Scientist: A histidine sits on a strand of our target, a roadblock/LC7 domain-containing protein from Geobacteraceae, just where a 93-residue minibinder pairs with it.

The target sequence: MAEQNSNPPESTESAAPAPQAALRQSLERLLKVPGVTLAVMSDQNGIPLDDQDDRGQSLAAQGKVLMEGAILAGKTMGVGESKSVAVHDHNGRMLVYTLDARYLHISVTKDVKLALVEAAISKVLATGS

The starting binder: SESLEEFERRLEELFKKDPKTMKELRELAKKAKTDPKAREEFKKAVKRFVKKYKPDVDDDDIDDLIDANGGGIIFPAPGGGIIGVAPLEDYED

Backbone model:
Amino acid sequence: MAEQNSNPPESTESAAPAPQAALRQSLERLLKVPGVTLAVMSDQNGIPLDDQDDRGQSLAAQGKVLMEGAILAGKTMGVGESKSVAVHDHNGRMLVYTLDARYLHISVTKDVKLALVEAAISKVLATGS
Amino acid sequence: SESLEEFERRLEELFKKDPKTMKELRELAKKAKTDPKAREEFKKAVKRFVKKYKPDVDDDDIDDLIDANGGGIIFPAPGGGIIGVAPLEDYED
């Protein structure tokens, strides 16, 4: 992997200071959205990109399975690739997003409309913070 | 709970058993992304479909999932509950 000091246009290079700071700021703002109880970014294997306790690790693992199921469902139905997933169950709500080569997993309390939380999350992601 | 392999088999069986319903849901899902009238028709069709397999699902939960996904397809989830599939951008034609 080339270093960033010569600034070649590479898509896989780690630009840890700026992108990581923007990611961290976005995750902090997501946690401020009413109803959001947890927000975790993972790689596509469901491994969190930062240190996480059992709750964060479990959320990312569940989100990976859900996203893979959604991609399979979209493919099987011939309707294209899933870019996000929304889940309801009796214990809570969950959103999973594909962001580049990573997954963003969001846990939401069951007493909040997921559509409203999704709209707020979309605003946060759109402003880059 | 259900593995991804078991879920894939369930999806394939649903498609083979009722290809007319799957085609209808697919077409309504495409329109529901941008057309509110089509979205209401899609919600009705999804409720009929999901309730056939999970009759105790709350209608309001189905509405919420469709609105959260901006349309899309709703299925019983691999681990239980119900899953909303992301808005569809690049359909095959």

Colleague: That is the target's His88, on a strand flanked by helices. All structures and binding effects here are computed predictions, not measurements. Substitutions are always in the binder, and each design is compared with the reference, the best so far.

Scientist: Is the interaction likely to be reinforced by Leu4Lys + Asp64Gln + Leu65Phe + Ala68Leu?

Colleague: No, likely undermined badly, with no reliable pose. In the reference, Asp64 hydrogen-bonds to the target's His88 and the backbone of Leu114 and Ala115, with binder Leu65 and Ala68 packed nearby. Larger side chains may crowd this patch, but the four substitutions cannot be separated.

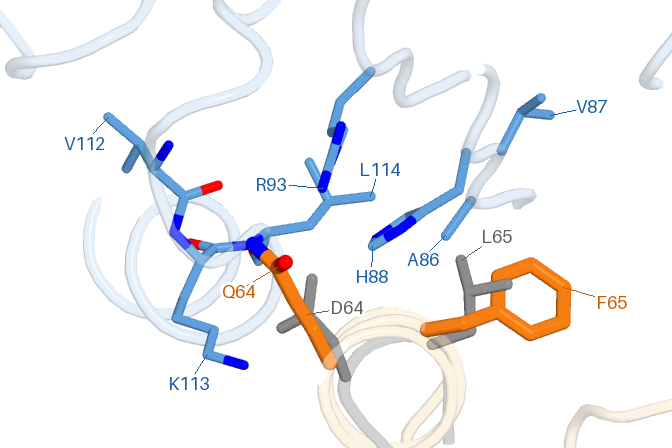
Asp64Gln and Leu65Phe (old side chains gray, new orange, target blue), overlaid on the earlier pose near target His88 and Leu114. In every panel, a dashed line is a polar contact in that particular model; the text counts only contacts that most of the models share.

Scientist: Would Arg26Tyr + Glu92Asp be considered affinity-maturing?

Colleague: No, predicted affinity erodes, and the pose becomes uncertain. Helix residue Arg26 lies against the target's Val79, where a rigid ring may fit poorly. Loop residue Glu92 has no stable contact to lose.

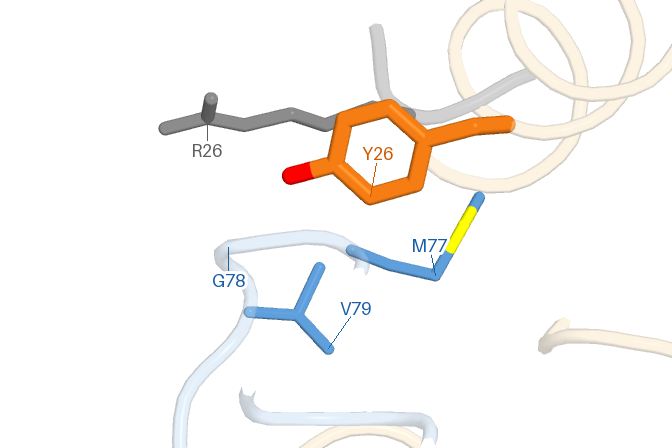
Arg26Tyr beside target Met77 and Val79.

Scientist: Is Leu11Ile + Val85Phe + Ala86Pro + Glu92Tyr a gain or a loss?

Colleague: Seemingly a wash, as modelled. On the binder's pairing strand, Phe85 reaches target Ala73, but Pro86, lacking an amide hydrogen, gives up a backbone bond to target Ser84. Ile11 only grazes the target helix that Leu11 rests on, and Tyr92 stays free. These effects may cancel.

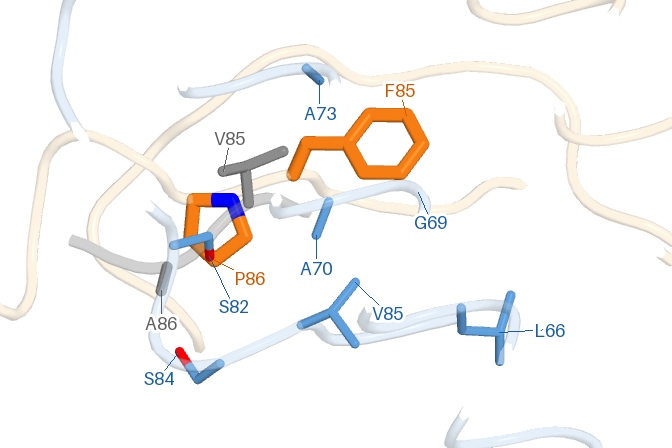
Val85Phe and Ala86Pro near target Ala70, Ala73 and Ser84.

Scientist: Identify the impact of Leu65Met + Asn69Met + Val85Ile + Leu88Lys.

Colleague: Predicted binding strength increases greatly, making this the reference. In the binder's fourth helix, Met65 trades target His88 for Leu114, and Met69 settles on target Ala86, which asparagine merely brushed. Ile85 stays on target Ala70. Loop residue Lys88 leaves target Val79 for a salt bridge and backbone bond with Glu81. Both nonpolar packing and polar pairing may contribute.

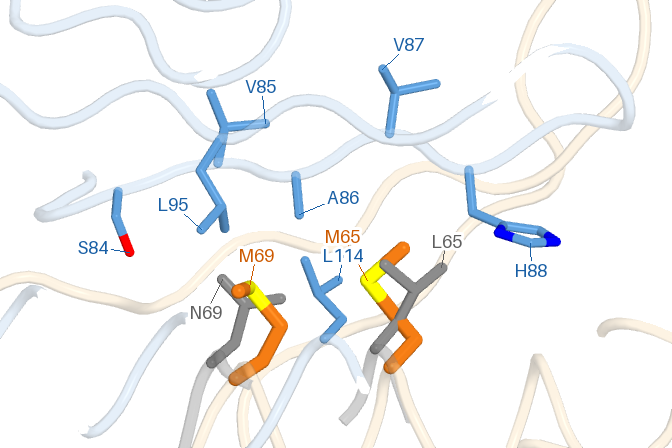
Leu65Met and Asn69Met by target Ala86, Val87 and Leu114.

Scientist: Say whether Glu8Ala + Asp61Ala + Asp64His + Ile73Pro raises binding.

Colleague: It doesn't; predicted binding falls sharply. Ala8 leaves target Leu72, and Ala61 loses the hydrogen bond to target His88. His64 abandons the aspartate's bonds to the target backbone and its current salt bridge with Arg93. Pro73 keeps its contacts, so I suspect the lost polar anchors.

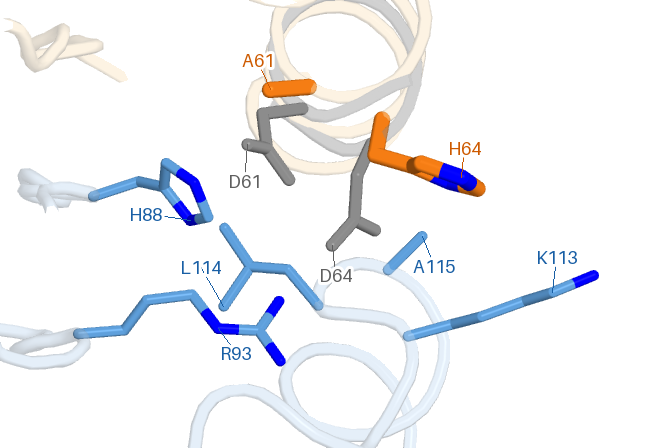
Asp64His and Asp61Ala near target His88, Arg93 and Leu114.

Scientist: Is the interaction likely to be reinforced by Glu8Lys + Phe42Leu + Met69Lys + Ile82Val?

Colleague: No, likely undermined, even though Lys69 gains a hydrogen bond to target Ser84 and a salt bridge with Glu118. Burying its charge near target Ala86 may cost more than these repay. Positions 8 and 82 keep their contacts, while position 42 has no steady one.

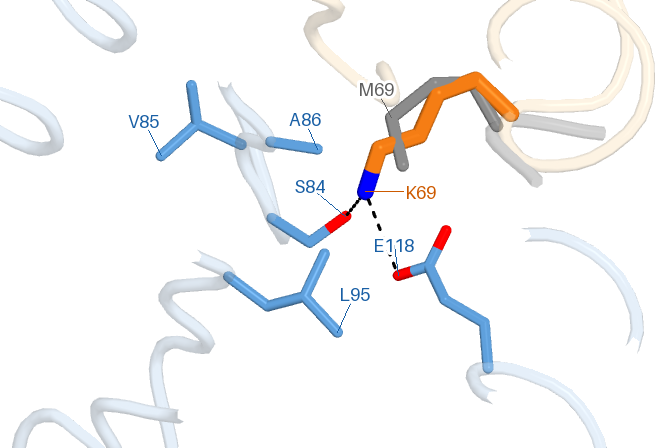
Met69Lys near target Ser84, Ala86 and Glu118.

Scientist: Would Ala68Tyr count as affinity-maturing?

Colleague: No, modelled affinity erodes. The binder's small alanine fits against target Leu114 and Ala115. Tyrosine reaches further, hydrogen-bonding to target Ser84 and the Val85 backbone, but binder Met69 loses target Ala86. The ring seems to displace a useful neighbor.

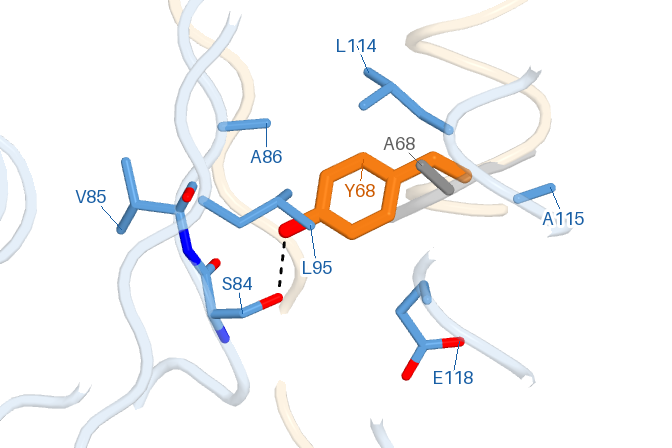
Ala68Tyr among target Ser84, Ala86 and Leu114.

Scientist: Is Glu2Gln + Leu11Asp + Asp64Ser + Gly84Phe a gain or a loss?

Colleague: Seemingly a heavy loss, with no dependable pose predicted. Position 2 is peripheral, but Asp11 puts charge where leucine meets target Leu72 and Ala73. Ser64 cannot form the salt bridge, and Phe84 adds bulk where the strands pair. Any of those three could be responsible.

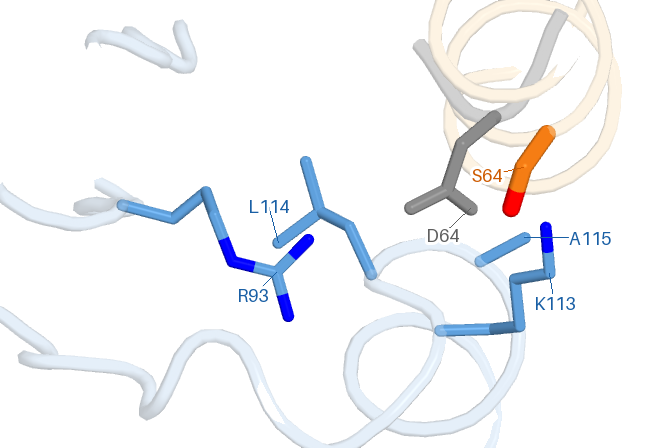
Asp64Ser overlaid on the earlier pose, near target Arg93 and Leu114.

Scientist: What is the impact of Met22Leu + Met65Glu + Ile73Asn + Phe75Ile?

Colleague: Predicted binding strength decreases steeply, and the placement is unreliable. In the reference, binder Met22, Ile73 and Phe75 surround target Met77, while Met65 covers target Ala86, Val87 and Leu114. Polar side chains probably suit neither greasy patch.

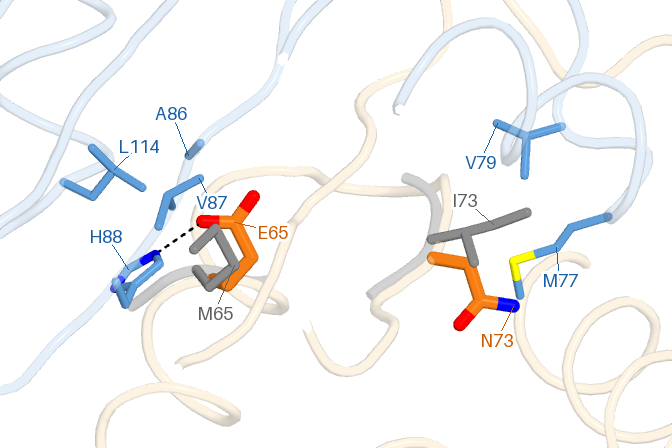
Met65Glu and Ile73Asn with target Met77, Val79, Val87 and Leu114.

Scientist: Say whether Glu8Lys alone raises binding.

Colleague: It does in the prediction, and it becomes the reference. Like glutamate, this first-helix lysine rests on target Leu72, so that contact doesn't explain the gain. Elsewhere, binder Leu25 picks up target Met77, and binder Ile82 meets target His88. The earlier loss involving Lys8 probably came from its companions.

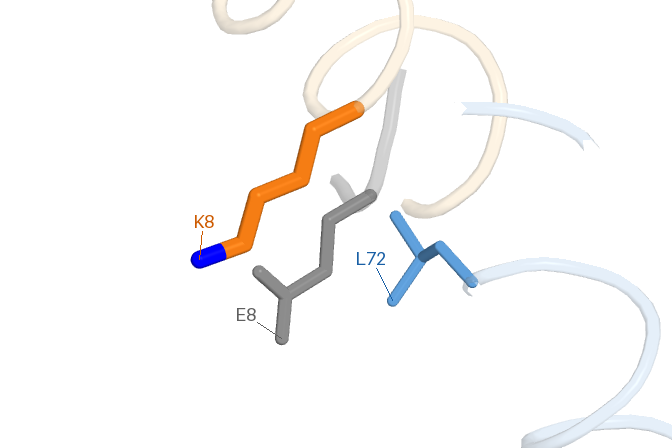
Glu8Lys against target Leu72.

Scientist: Is the interaction likely to be reinforced by Leu4Arg + Asp64Lys?

Colleague: No, likely undermined severely, leaving no trustworthy pose. Arg4 replaces a leucine lying against target Glu68. Lys64 puts positive charge beside target Arg93 and cannot accept hydrogen bonds from the backbone as aspartate does. Every design replacing Asp64 so far fares badly, though none replaces it alone.

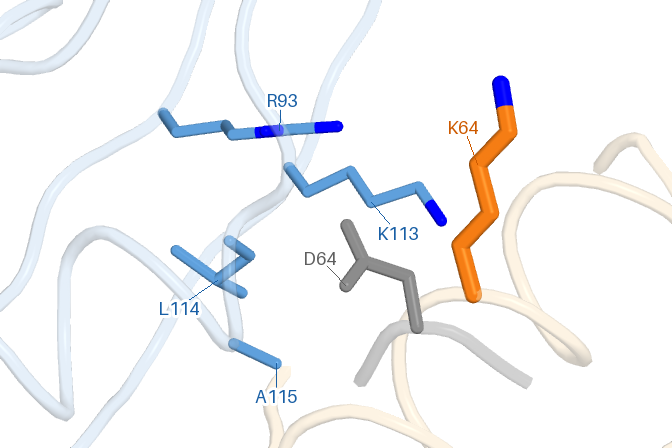
Asp64Lys near target Arg93, Lys113 and Leu114.

Scientist: Would Glu2Met + Arg10Tyr be considered affinity-maturing?

Colleague: Yes, predicted affinity matures, and both enter the reference. Met2 only skims target Val65, and position 10 has no lasting contact either way. The binder's first helix may settle differently: Phe7 gains target Val65, Phe15 gains Ala73, and Leu11 moves from Ala73 to Gly69. Other contacts disappear, so the cause is unclear.

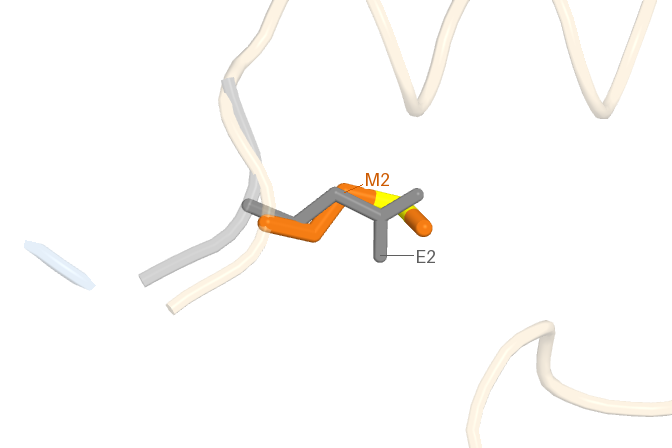
Glu2Met, with no target residue close enough to draw.

Scientist: Is Leu4Ile a gain or a loss?

Colleague: Seemingly neither, by prediction. Isoleucine keeps leucine's contacts with target Val65 and Glu68 and adds Lys64, while binder Arg26 slips off target Val79. Either branched nonpolar side chain appears to serve, and Leu4 stays.

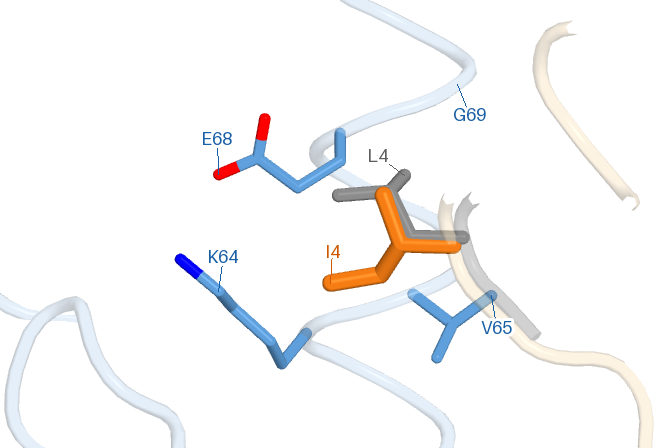
Leu4Ile by target Lys64, Val65 and Glu68.

Scientist: Identify the impact of Met69Asn.

Colleague: Computed binding strength decreases greatly. Restoring the original asparagine gives up the packing on target Ala86 for a faint touch on Glu118. This isolates one of the four substitutions adopted together, and suggests that methionine's long nonpolar side chain matters here.

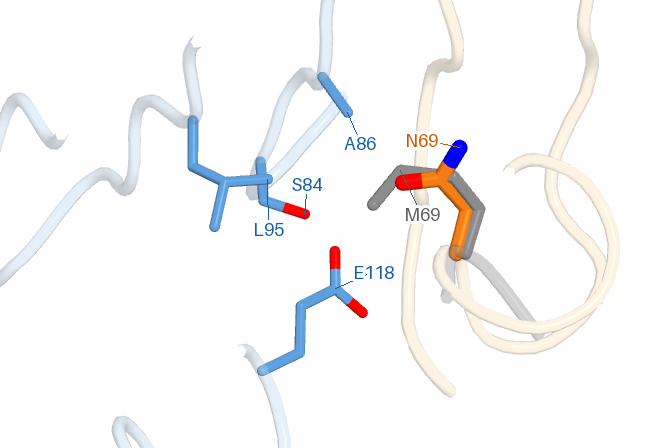
Met69Asn near target Ala86 and Glu118.

Scientist: Say whether Arg26Lys raises binding.

Colleague: It doesn't; predicted binding is flat. In the current reference, Arg26 hydrogen-bonds to the backbone of target Met77 and lies against Met77 and Val79. Lysine loses only Val79, so a long, flexible hydrogen-bond donor seems sufficient. Arg26 stays.

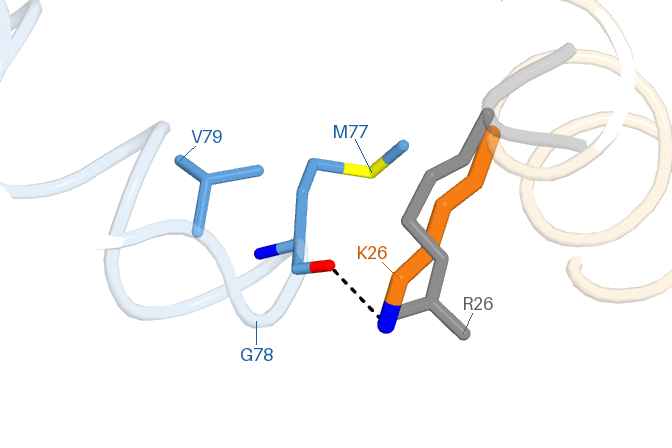
Arg26Lys beside target Met77 and Val79.

Scientist: Is the interaction likely to be reinforced by Arg26Lys + Lys47Arg?

Colleague: No, likely left as is. Lys26 again holds target Met77. Position 47, in the binder's third helix, keeps its charge and has no persistent target contact with either side chain.

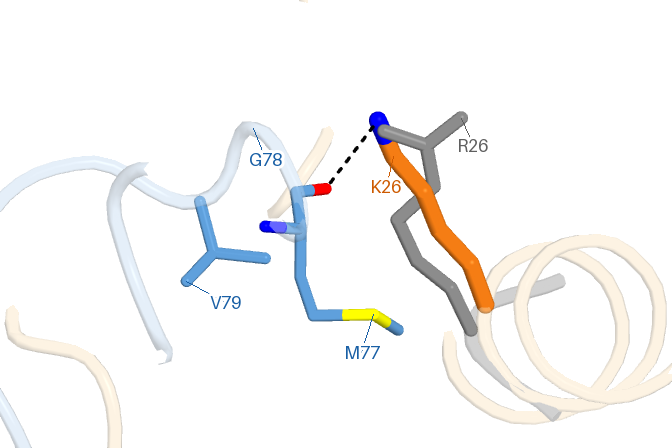
Arg26Lys near target Met77, Gly78 and Val79.

Scientist: Would Ala68Arg be affinity-maturing?

Colleague: No, predicted affinity erodes sharply. Arginine keeps alanine's contacts and adds a salt bridge with target Glu118 and a hydrogen bond to Ser84. Yet binder Met69 loses target Ala86, as it does with tyrosine, and binder Met65 loses target Val87. Crowding apparently outweighs the new bonds.

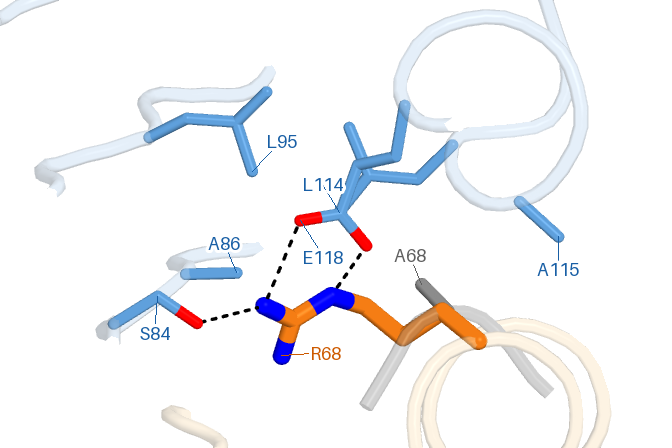
Ala68Arg among target Ser84, Ala86 and Glu118.

Scientist: Is Met2Ser + Met65Phe + Gly79Ser + Ile85Met a gain or a loss?

Colleague: Seemingly a loss in the prediction, which the contacts don't readily explain. Phe65 adds target His88 to methionine's partners, and Met85 adds target Ala73. Ser2 drops a marginal contact, while loop residue Ser79 only brushes target Asp89 and His90. A rigid ring may fit less well at 65, but that is untested alone.

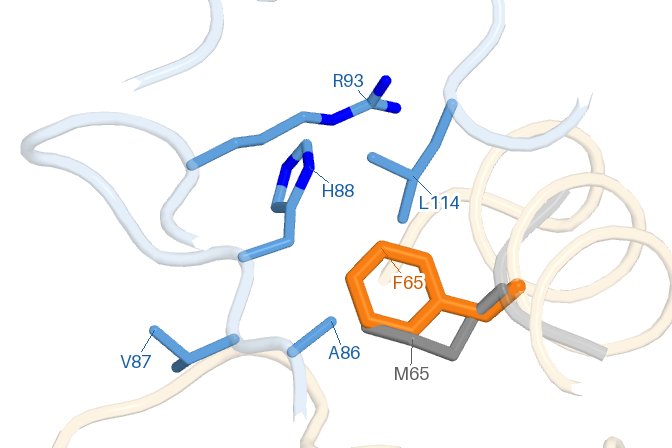
Met65Phe by target Val87, His88 and Leu114.

Scientist: What is the impact of Gly84Glu + Lys88Leu?

Colleague: Predicted binding strength decreases greatly, although both positions keep their backbone bonds, to target Ala86 and Glu81 respectively. Leu88 loses lysine's side-chain packing on target Glu81 and Ser82. Glu84 adds charge and bulk at the strand pairing, and the binder's first helix loses contacts with target Val65 and Leu66. Either substitution could be the cause.

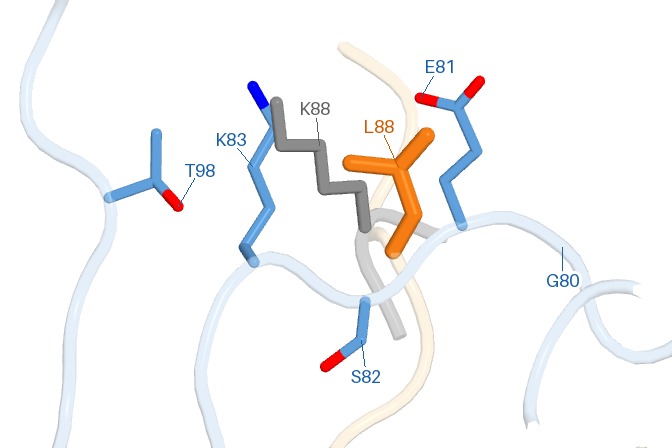
Lys88Leu near target Glu81, Ser82 and Lys83.

Scientist: Which design comes out best overall?

Colleague: The one carrying Glu2Met + Glu8Lys + Arg10Tyr + Leu65Met + Asn69Met + Val85Ile + Leu88Lys. It is predicted to bind far better than the start, with a confidently modelled interface.

Its sequence: SMSLEEFKRYLEELFKKDPKTMKELRELAKKAKTDPKAREEFKKAVKRFVKKYKPDVDDDDIDDMIDAMGGGIIFPAPGGGIIGIAPKEDYED

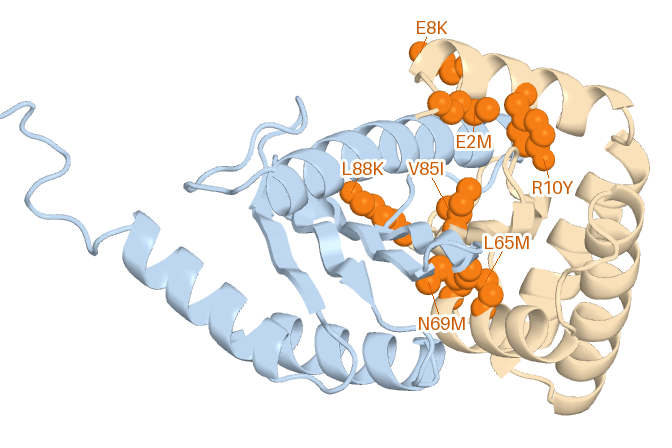
The final complex, target pale blue and binder pale orange, with side chains that differ from the start as orange spheres.

Scientist: What does this target want from a binder?

Colleague: The predictions favor a strand that pairs with the target from Glu81 to His88, through the backbones of binder Ile82, Gly84, Ala86 and Lys88. Alongside it, they favor an aspartate at binder position 64, facing target Arg93 and the Leu114 and Ala115 backbone, a small alanine at 68, and methionines at 65 and 69 over target Ala86. The evidence is cleanest for 68 and 69, which are tested alone.

Nonpolar binder residues at 4, 7, 11 and 15 cover the target helix from Val65 to Thr76, with lysine preferred to glutamate at 8. Binder Met22 and Ile73 cover target Met77, whose backbone takes a hydrogen bond from arginine or lysine at 26.

The predictions argue against bulk at 68 and a short polar residue at 69. Less directly, they discourage replacing Asp64 or Gly84 and putting charge on the nonpolar patches, where even a new salt bridge can accompany weaker predicted binding.